Nanobody design against a Methanomicrobiales STAS domain

This site on a STAS domain-containing protein from Methanomicrobiales posed a mixed chemical problem: a binder had to cover hydrophobic side chains set among charged ones while satisfying exposed backbone groups. All structures and binding changes here were computed, not measured.

Target: MEITTTEIENIQIIKISGRIDSSTAPDAEETLRGYAQSEEGPVIIDGSELKYISSGGLRVLLTIEKEIAKEGRHIILCSLRPDVEKIFRLTGFSSIFSIHPSIDAAVAHLRG

Starting nanobody: EVQLLESGGGEVQPGGSLRLSCAASGFTFSPKVMSWYRQAPGKQREWVSTIYLLGFALYAESVKGRFTISRDNAKNTLYLQMSSLRAEDTAVYYCATAEAGGYLSRRGGNGYWGQGTLVTVKP

Structure prediction before any mutation:
Amino acid sequence: MEITTTEIENIQIIKISGRIDSSTAPDAEETLRGYAQSEEGPVIIDGSELKYISSGGLRVLLTIEKEIAKEGRHIILCSLRPDVEKIFRLTGFSSIFSIHPSIDAAVAHLRG
Amino acid sequence: EVQLLESGGGEVQPGGSLRLSCAASGFTFSPKVMSWYRQAPGKQREWVSTIYLLGFALYAESVKGRFTISRDNAKNTLYLQMSSLRAEDTAVYYCATAEAGGYLSRRGGNGYWGQGTLVTVKP
């Protein structure tokens, strides 16, 4: 599992690659919290290379969402693979997280 | 156009209860995230509670157990049931939404704010 960042139009995009499972979830939580604390806008996650997410991985995302919601900030997911997006839908997390088909769609949504 | 209109504020004795409402209009879809904030005189606006589309809710520690957030998606209406009110709950209460999971910003990102409703808890 690898977490990297890129910047598009002064918006930081967090890319998660590989798998978020019980063995990688603690590292994912610490890394994502670090990025969320260094940002002031939404936490935008590019999931184009995210191959799998476990229930522990979903709880990491929810933990971060709870922390940033106090500031009026929220996680935005984009480019999820169909199998991964289905996990969000089946677990009900699609009612919490904003999910977009691409980075461009997510950025367009933020601009209004 | 998007509008948020708060109501239900007023004066109440300590230990009393009030129910705030926020009517939301102009949205194509029910907002995924709706929130209450409050601002006491001379203080910064503070987060009170957030509710997600299917009823998952978060609360500030200062109001947990005393306030209940709820929403009626058919009416696009947000509620805040306040009980065991204290003098420190005196504030203008604002309804806010970050449409589709965006974020709230005073600079007008993808969030919207109401005009506020005043709640006064008498000393």

Numbering runs sequentially along each chain, without an antibody scheme. In the starting binder's CDR2, Tyr52 hydrogen-bonded to target Glu65 and, with Leu54, Phe56 and Leu58, covered target Leu62, Lys66, Ser95 and Ile96. CDR1 met target His74 and Phe97, while CDR3 reached target Pro42, Gly72, His109 and Leu110. Each variant was built on the running best, initially this design.

1. After K32Q, V33R and G111M, the binder was predicted to hold the target far more loosely than the running best. No reliable pose emerged. Binder Lys32 had hydrogen-bonded to the backbone of target Phe97, and Val33 had rested against target His74, where a long, charged arginine may not have fitted. Binder Gly111 had made no lasting contact.

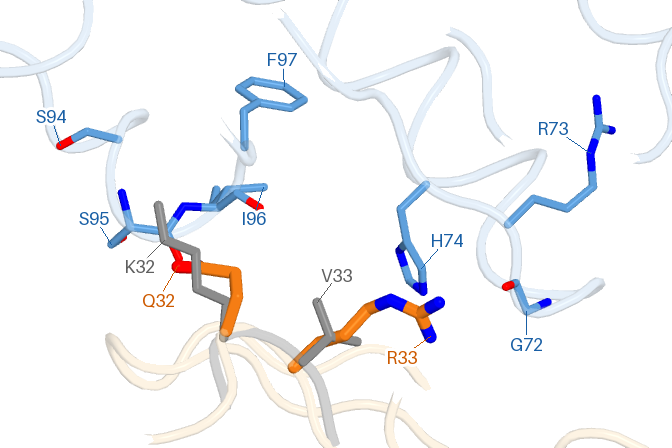
K32Q and V33R on the earlier pose near target His74 and Phe97, with old side chains gray, new ones orange and target residues blue. The close-ups each come from a single predicted structure, whose polar contacts are dashed; the text follows the consensus of the predictions, so the two can differ.

2. Under V33I and A100L, predicted affinity went up. Binder Ile33 still met target His74, while Leu100 kept the backbone hydrogen bond to target His109 and added packing against it. The extra hydrocarbon plausibly outweighed some lost contact with target Gly72, though neither mutation was tested alone. Both were carried forward.

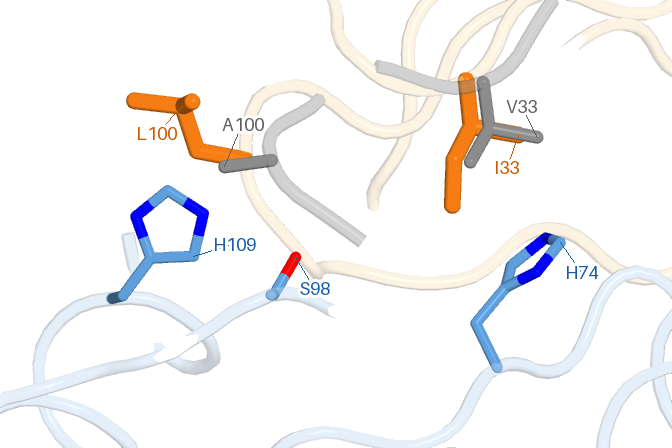
A100L and V33I with target His74, Ser98 and His109.

3. After L54P and L104F, the binder was expected to bind far more loosely, and it could not be placed with confidence. Proline may have distorted the loop where Leu54 had touched target Ser95, or the bulkier Phe104 may have disturbed the backbone pairing with target Gly72.

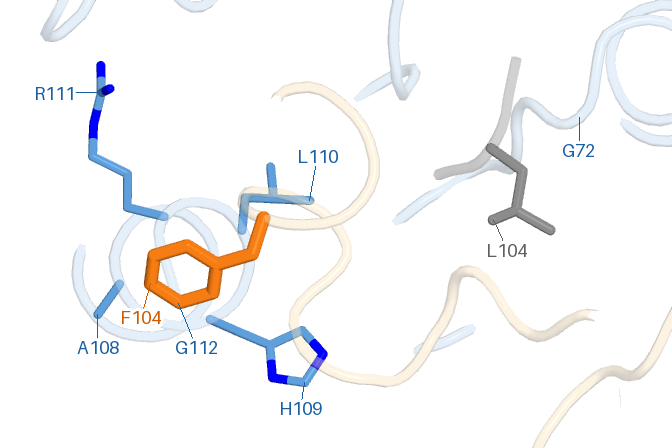
L104F on the earlier pose, with target Gly72, His109 and Leu110.

4. Against the running best, the K32D and L58I variant was predicted to bind far more weakly. Binder Asp32 lost lysine's hydrogen bonds to the backbone of target Ser94 and Phe97, bonds that a carboxylate cannot donate. Ile58 still met target Lys66, but the pose shifted and brought binder Lys64 near that lysine, possibly adding repulsion.

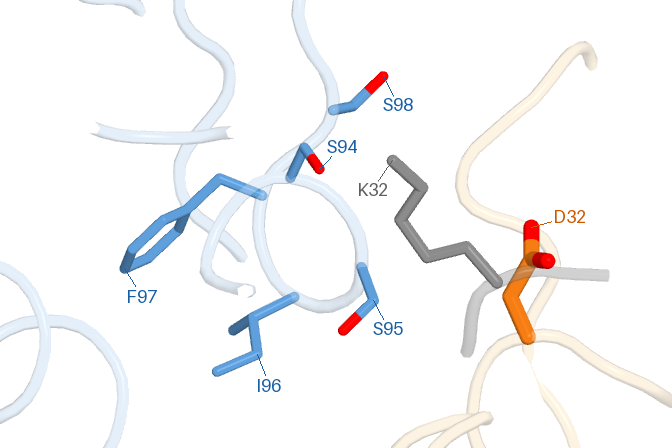
K32D with target Ser94 through Ser98.

5. With F56L and L58Y, the modelled hold on the target loosened. Binder Phe56 had spanned target Leu62, Lys66 and Ile96, whereas leucine reached only Ile96. Binder Tyr58 preserved the contact with target Lys66, so losing the broad ring at position 56 seemed the likelier cost.

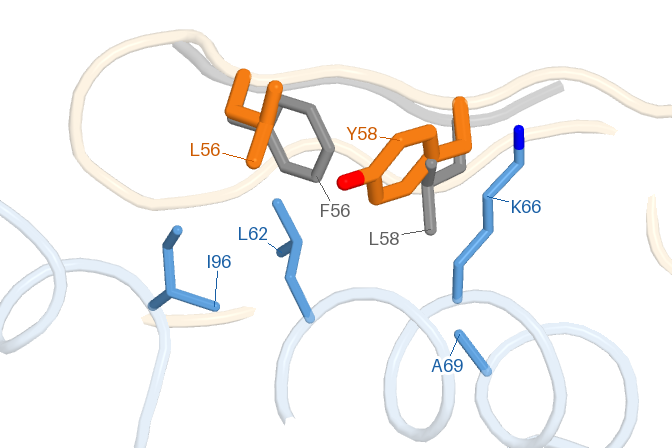
F56L and L58Y with target Leu62, Lys66 and Ile96.

6. Under F56W and L58V, computed affinity fell sharply, leaving no dependable pose. Tryptophan may have been too large for phenylalanine's place between target Leu62 and Ile96, and valine too short to lie along target Lys66.

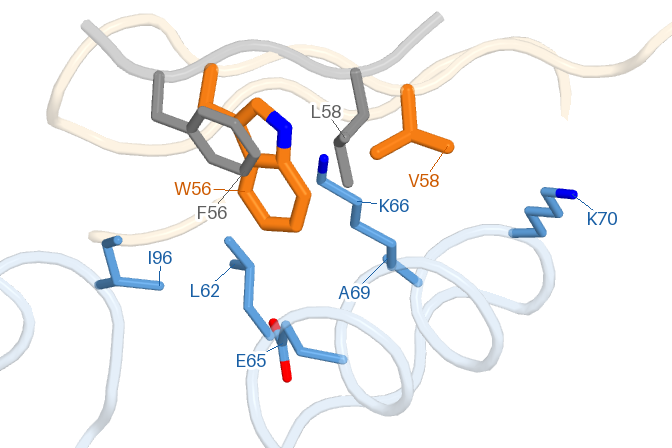
F56W and L58V with target Leu62, Lys66 and Ile96.

7. After I33L, Y52L and Y103L, much looser binding was predicted, with no settled pose. Leucine could not reproduce Tyr52's hydrogen bond to target Glu65 or the flat face that Tyr103 had laid on target Gly41 and Pro42. Altered branching beside target His74 may also have mattered.

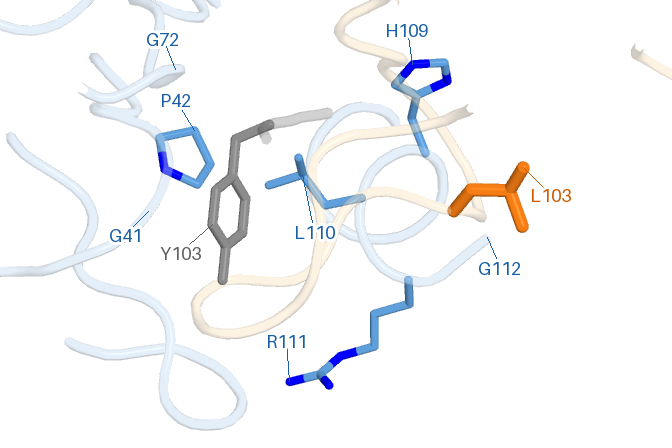
Y103L on the earlier pose, with target Gly41 and Pro42.

8. The K32N, L53P and E99P variant was predicted to bind far more tightly than the running best. The mutated residues themselves lost hydrogen bonds: Asn32 gave up those to target Ser94 and Phe97, and Pro99 the one to target His109. Pro53, like the leucine before it, only grazed target Ser95. Binder Leu100, however, now nestled against target Ser95, Ile96 and Phe97. Proline restricts the backbone and may have shaped the loops to favor this packing, but no single mutation could be credited. All three were carried forward.

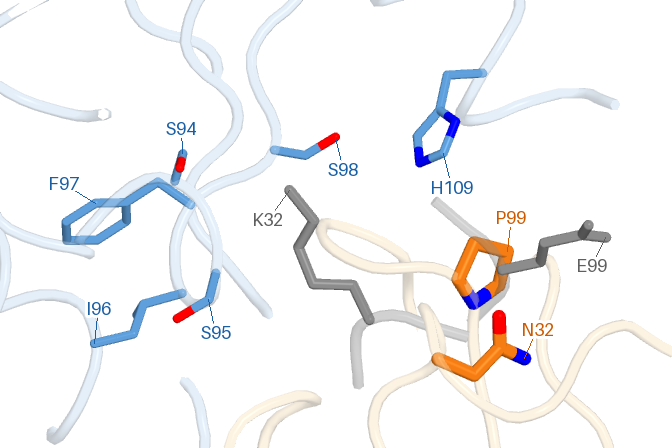
K32N and E99P with target Ser94 through Ser98 and His109.

9. After L54H and L100I, the binder was modelled as holding on more loosely. His54 still met target Ser95, but Ile100 lost leucine's packing along target Ser95 through Ser98 and its backbone hydrogen bonds to target Ser98 and His109. Branching nearer the backbone may have spoiled the fit. The shifted pose gained a salt bridge from binder Arg107 to target Glu40, apparently too little to compensate.

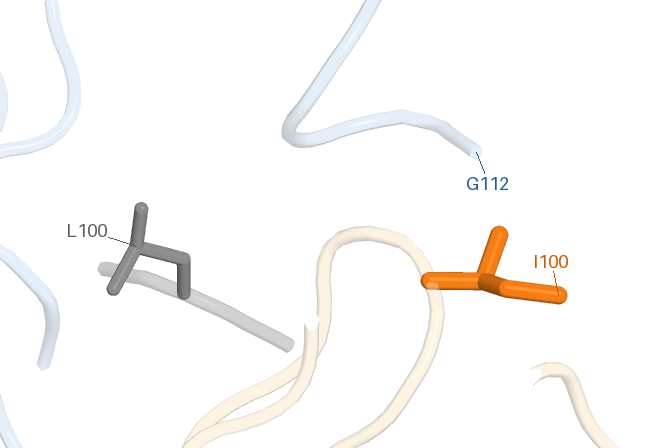
L100I near target Gly112, with the old binder laid onto the new pose.

10. Under I33L, F56L and G101A, predicted affinity dropped steeply, and the pose became uncertain. Binder Gly101 had lightly brushed target His74, Ile76, Ser98 and their neighbors, suggesting little room for even a methyl group. The new leucines may also have weakened packing against target His74 and Leu62.

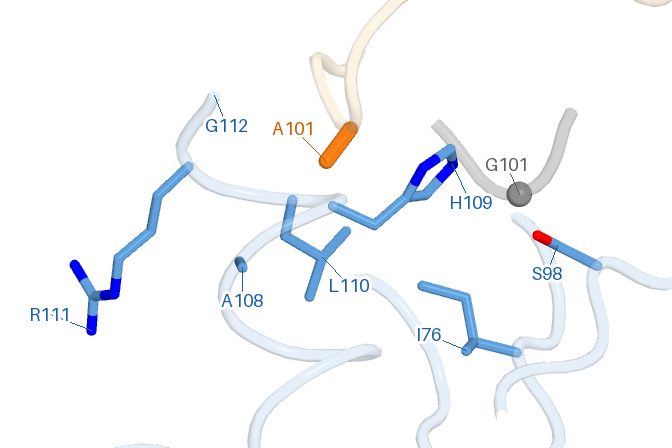
G101A on the earlier pose, with target Ile76, Ser98 and His109.

11. After Y52F and F56L, the binder was expected to bind much more loosely. Both residues left the patch formed by target Leu62, Glu65 and Ile96 for a different pose around target Ile103, Asp104 and Val107. Leu56 had stayed at the original site in variant 5, suggesting that Tyr52's hydroxyl bond to target Glu65 helped orient the binder.

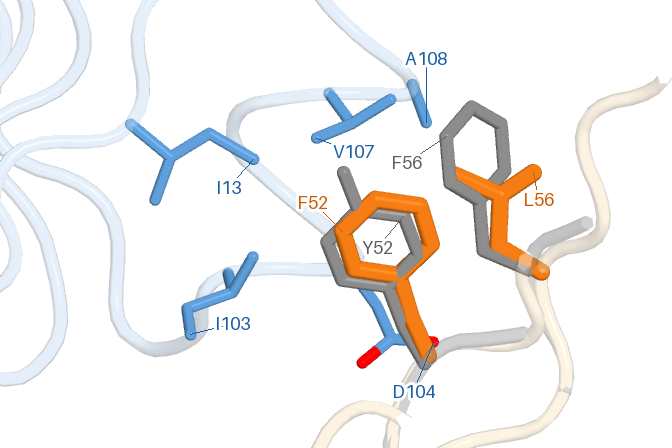
Y52F and F56L near target Ile103, Asp104 and Val107, with the old binder laid onto the new pose.

12. Compared with the running best, the I33V, L54D and L100A variant was computed to bind far more weakly. It had no trustworthy pose. Alanine lacked Leu100's reach toward target Ile96 and Phe97, and valine offered target His74 less surface. Because the starting design had docked with both smaller residues, burying a charged Asp54 against target Ser95 was a further suspect.

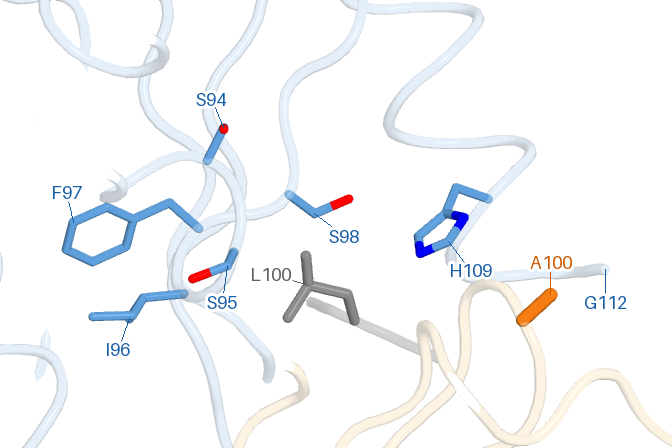
L100A on the earlier pose, with target Ser94 through Ser98 and His109.

13. With Y52D, L54Q and Y103N, the predicted hold was far looser, and no clear pose remained. Polar groups replaced Leu54 beside target Ser95 and the Tyr103 ring that had covered target Glu40 through Pro42 and Arg73. Asp52 may also have been repelled by target Glu65, tyrosine's former partner.

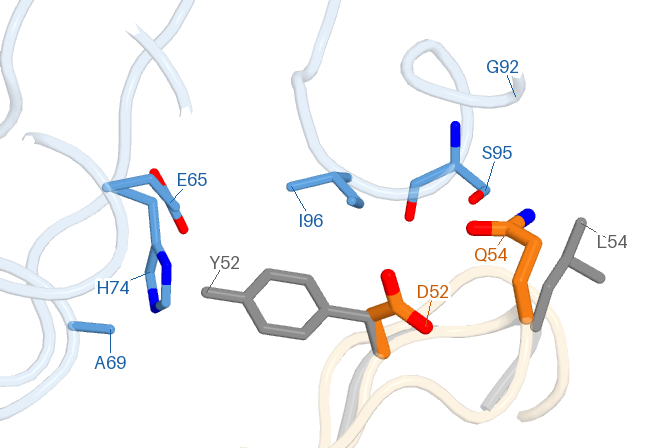
Y52D and L54Q on the earlier pose, with target Glu65, Ser95 and Ile96.

14. Under P53A and L58I, modelled affinity went down greatly. Local contacts explained little: Ile58 still met target Lys66, and Ala53 lost only a glancing touch on target Ser95. Farther off, binder Leu100 lost its packing against target Ser95, Ile96 and Phe97, suggesting that CDR2 geometry influenced how CDR3 sat.

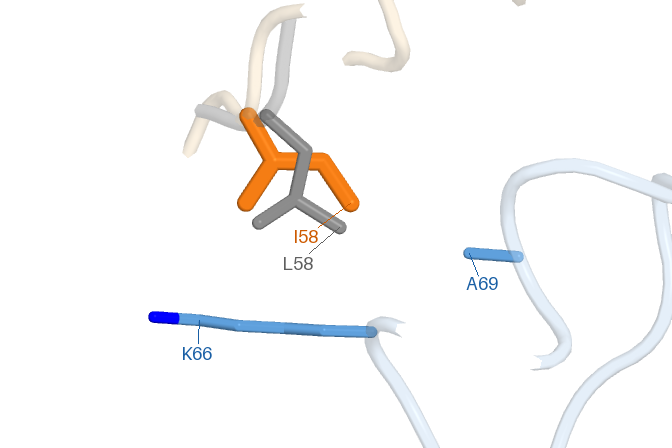
L58I with target Lys66 and Ala69.

15. After I33V, L100A and R106L, far looser binding was expected. Val33 kept its contact with target His74, and Arg106 had only skimmed target Glu40. The likeliest cost was Ala100, which lost leucine's packing along target Ser95 through Ser98 and its backbone hydrogen bonds. Binder Asn110 also lost its bond to target His109.

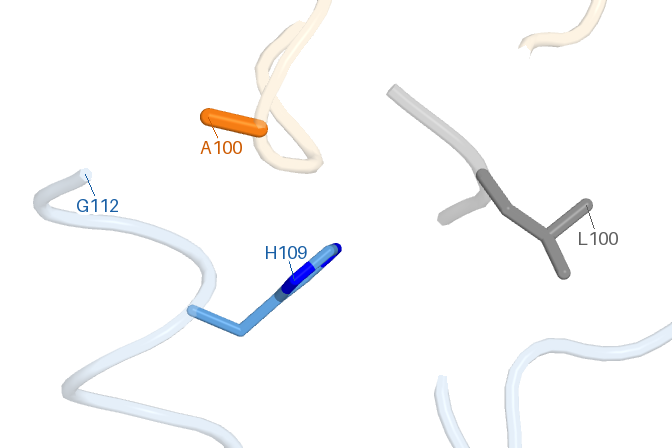
L100A near target His109 and Gly112, with the old binder laid onto the new pose.

16. The P53S, G102L and N110W variant was predicted to bind much more weakly than the running best. Ser53 gained a hydrogen bond to the backbone of target Ser95, but Trp110 lost asparagine's bonds to the backbone of target His109 and Leu110. Binder Leu102 found no stable contact where glycine had skirted target Gly72 through His74. The added bulk may have caused the accompanying pose shift, which drew binder Leu100 off target Ser95 through Phe97.

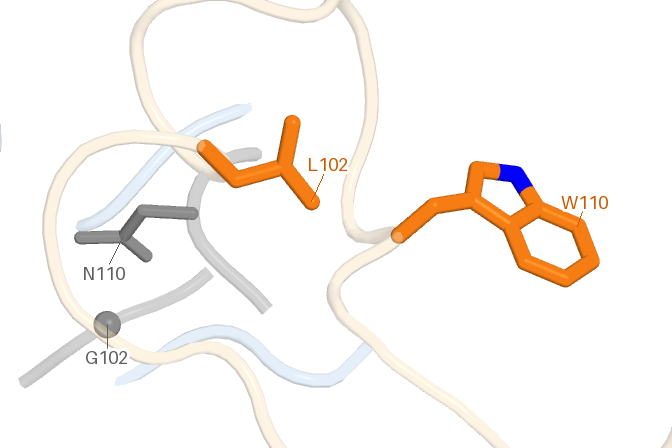
N110W and G102L, with the old binder laid onto the new pose and no target residue near enough to draw.

The overall best was variant 8, which carried K32N, V33I, L53P, E99P and A100L. Its interface was modelled with confidence, and it was predicted to bind far more tightly than the start.

Final nanobody: EVQLLESGGGEVQPGGSLRLSCAASGFTFSPNIMSWYRQAPGKQREWVSTIYPLGFALYAESVKGRFTISRDNAKNTLYLQMSSLRAEDTAVYYCATAPLGGYLSRRGGNGYWGQGTLVTVKP

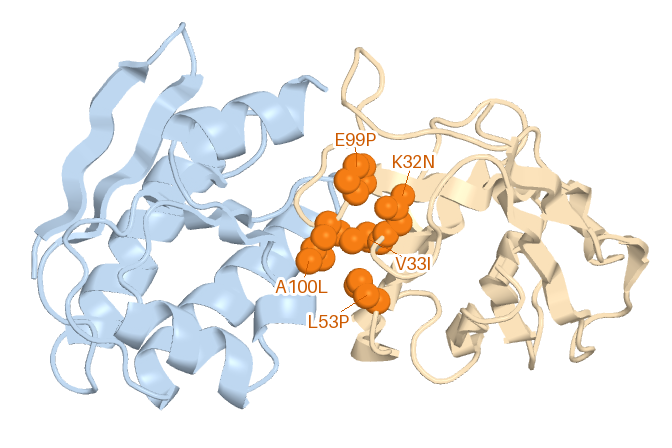
The final complex, with the target pale blue, the binder pale orange and side chains that differ from the start as orange spheres.

The predictions favored a binder with leucine at position 100, seated along target Ser95 through Ser98 and possibly supported by binder Pro53 and Pro99. They also favored Tyr52, with its hydroxyl on target Glu65; Phe56 across target Leu62 and Ile96; and Tyr103 over target Glu40 through Pro42. Aliphatic Ile33, Leu54 and Leu58 suited target His74, Ser95 and Lys66 respectively, and binder Asn110 supplied hydrogen bonds to the target backbone. On the binder, the predictions disfavored new charges at positions 32, 33, 52 and 54, replacement of the contacting aromatic residues, beta branching at 58 or 100, and added bulk at Gly101 or Gly102. Because mutations always came in groups, each of these preferences remained an inference.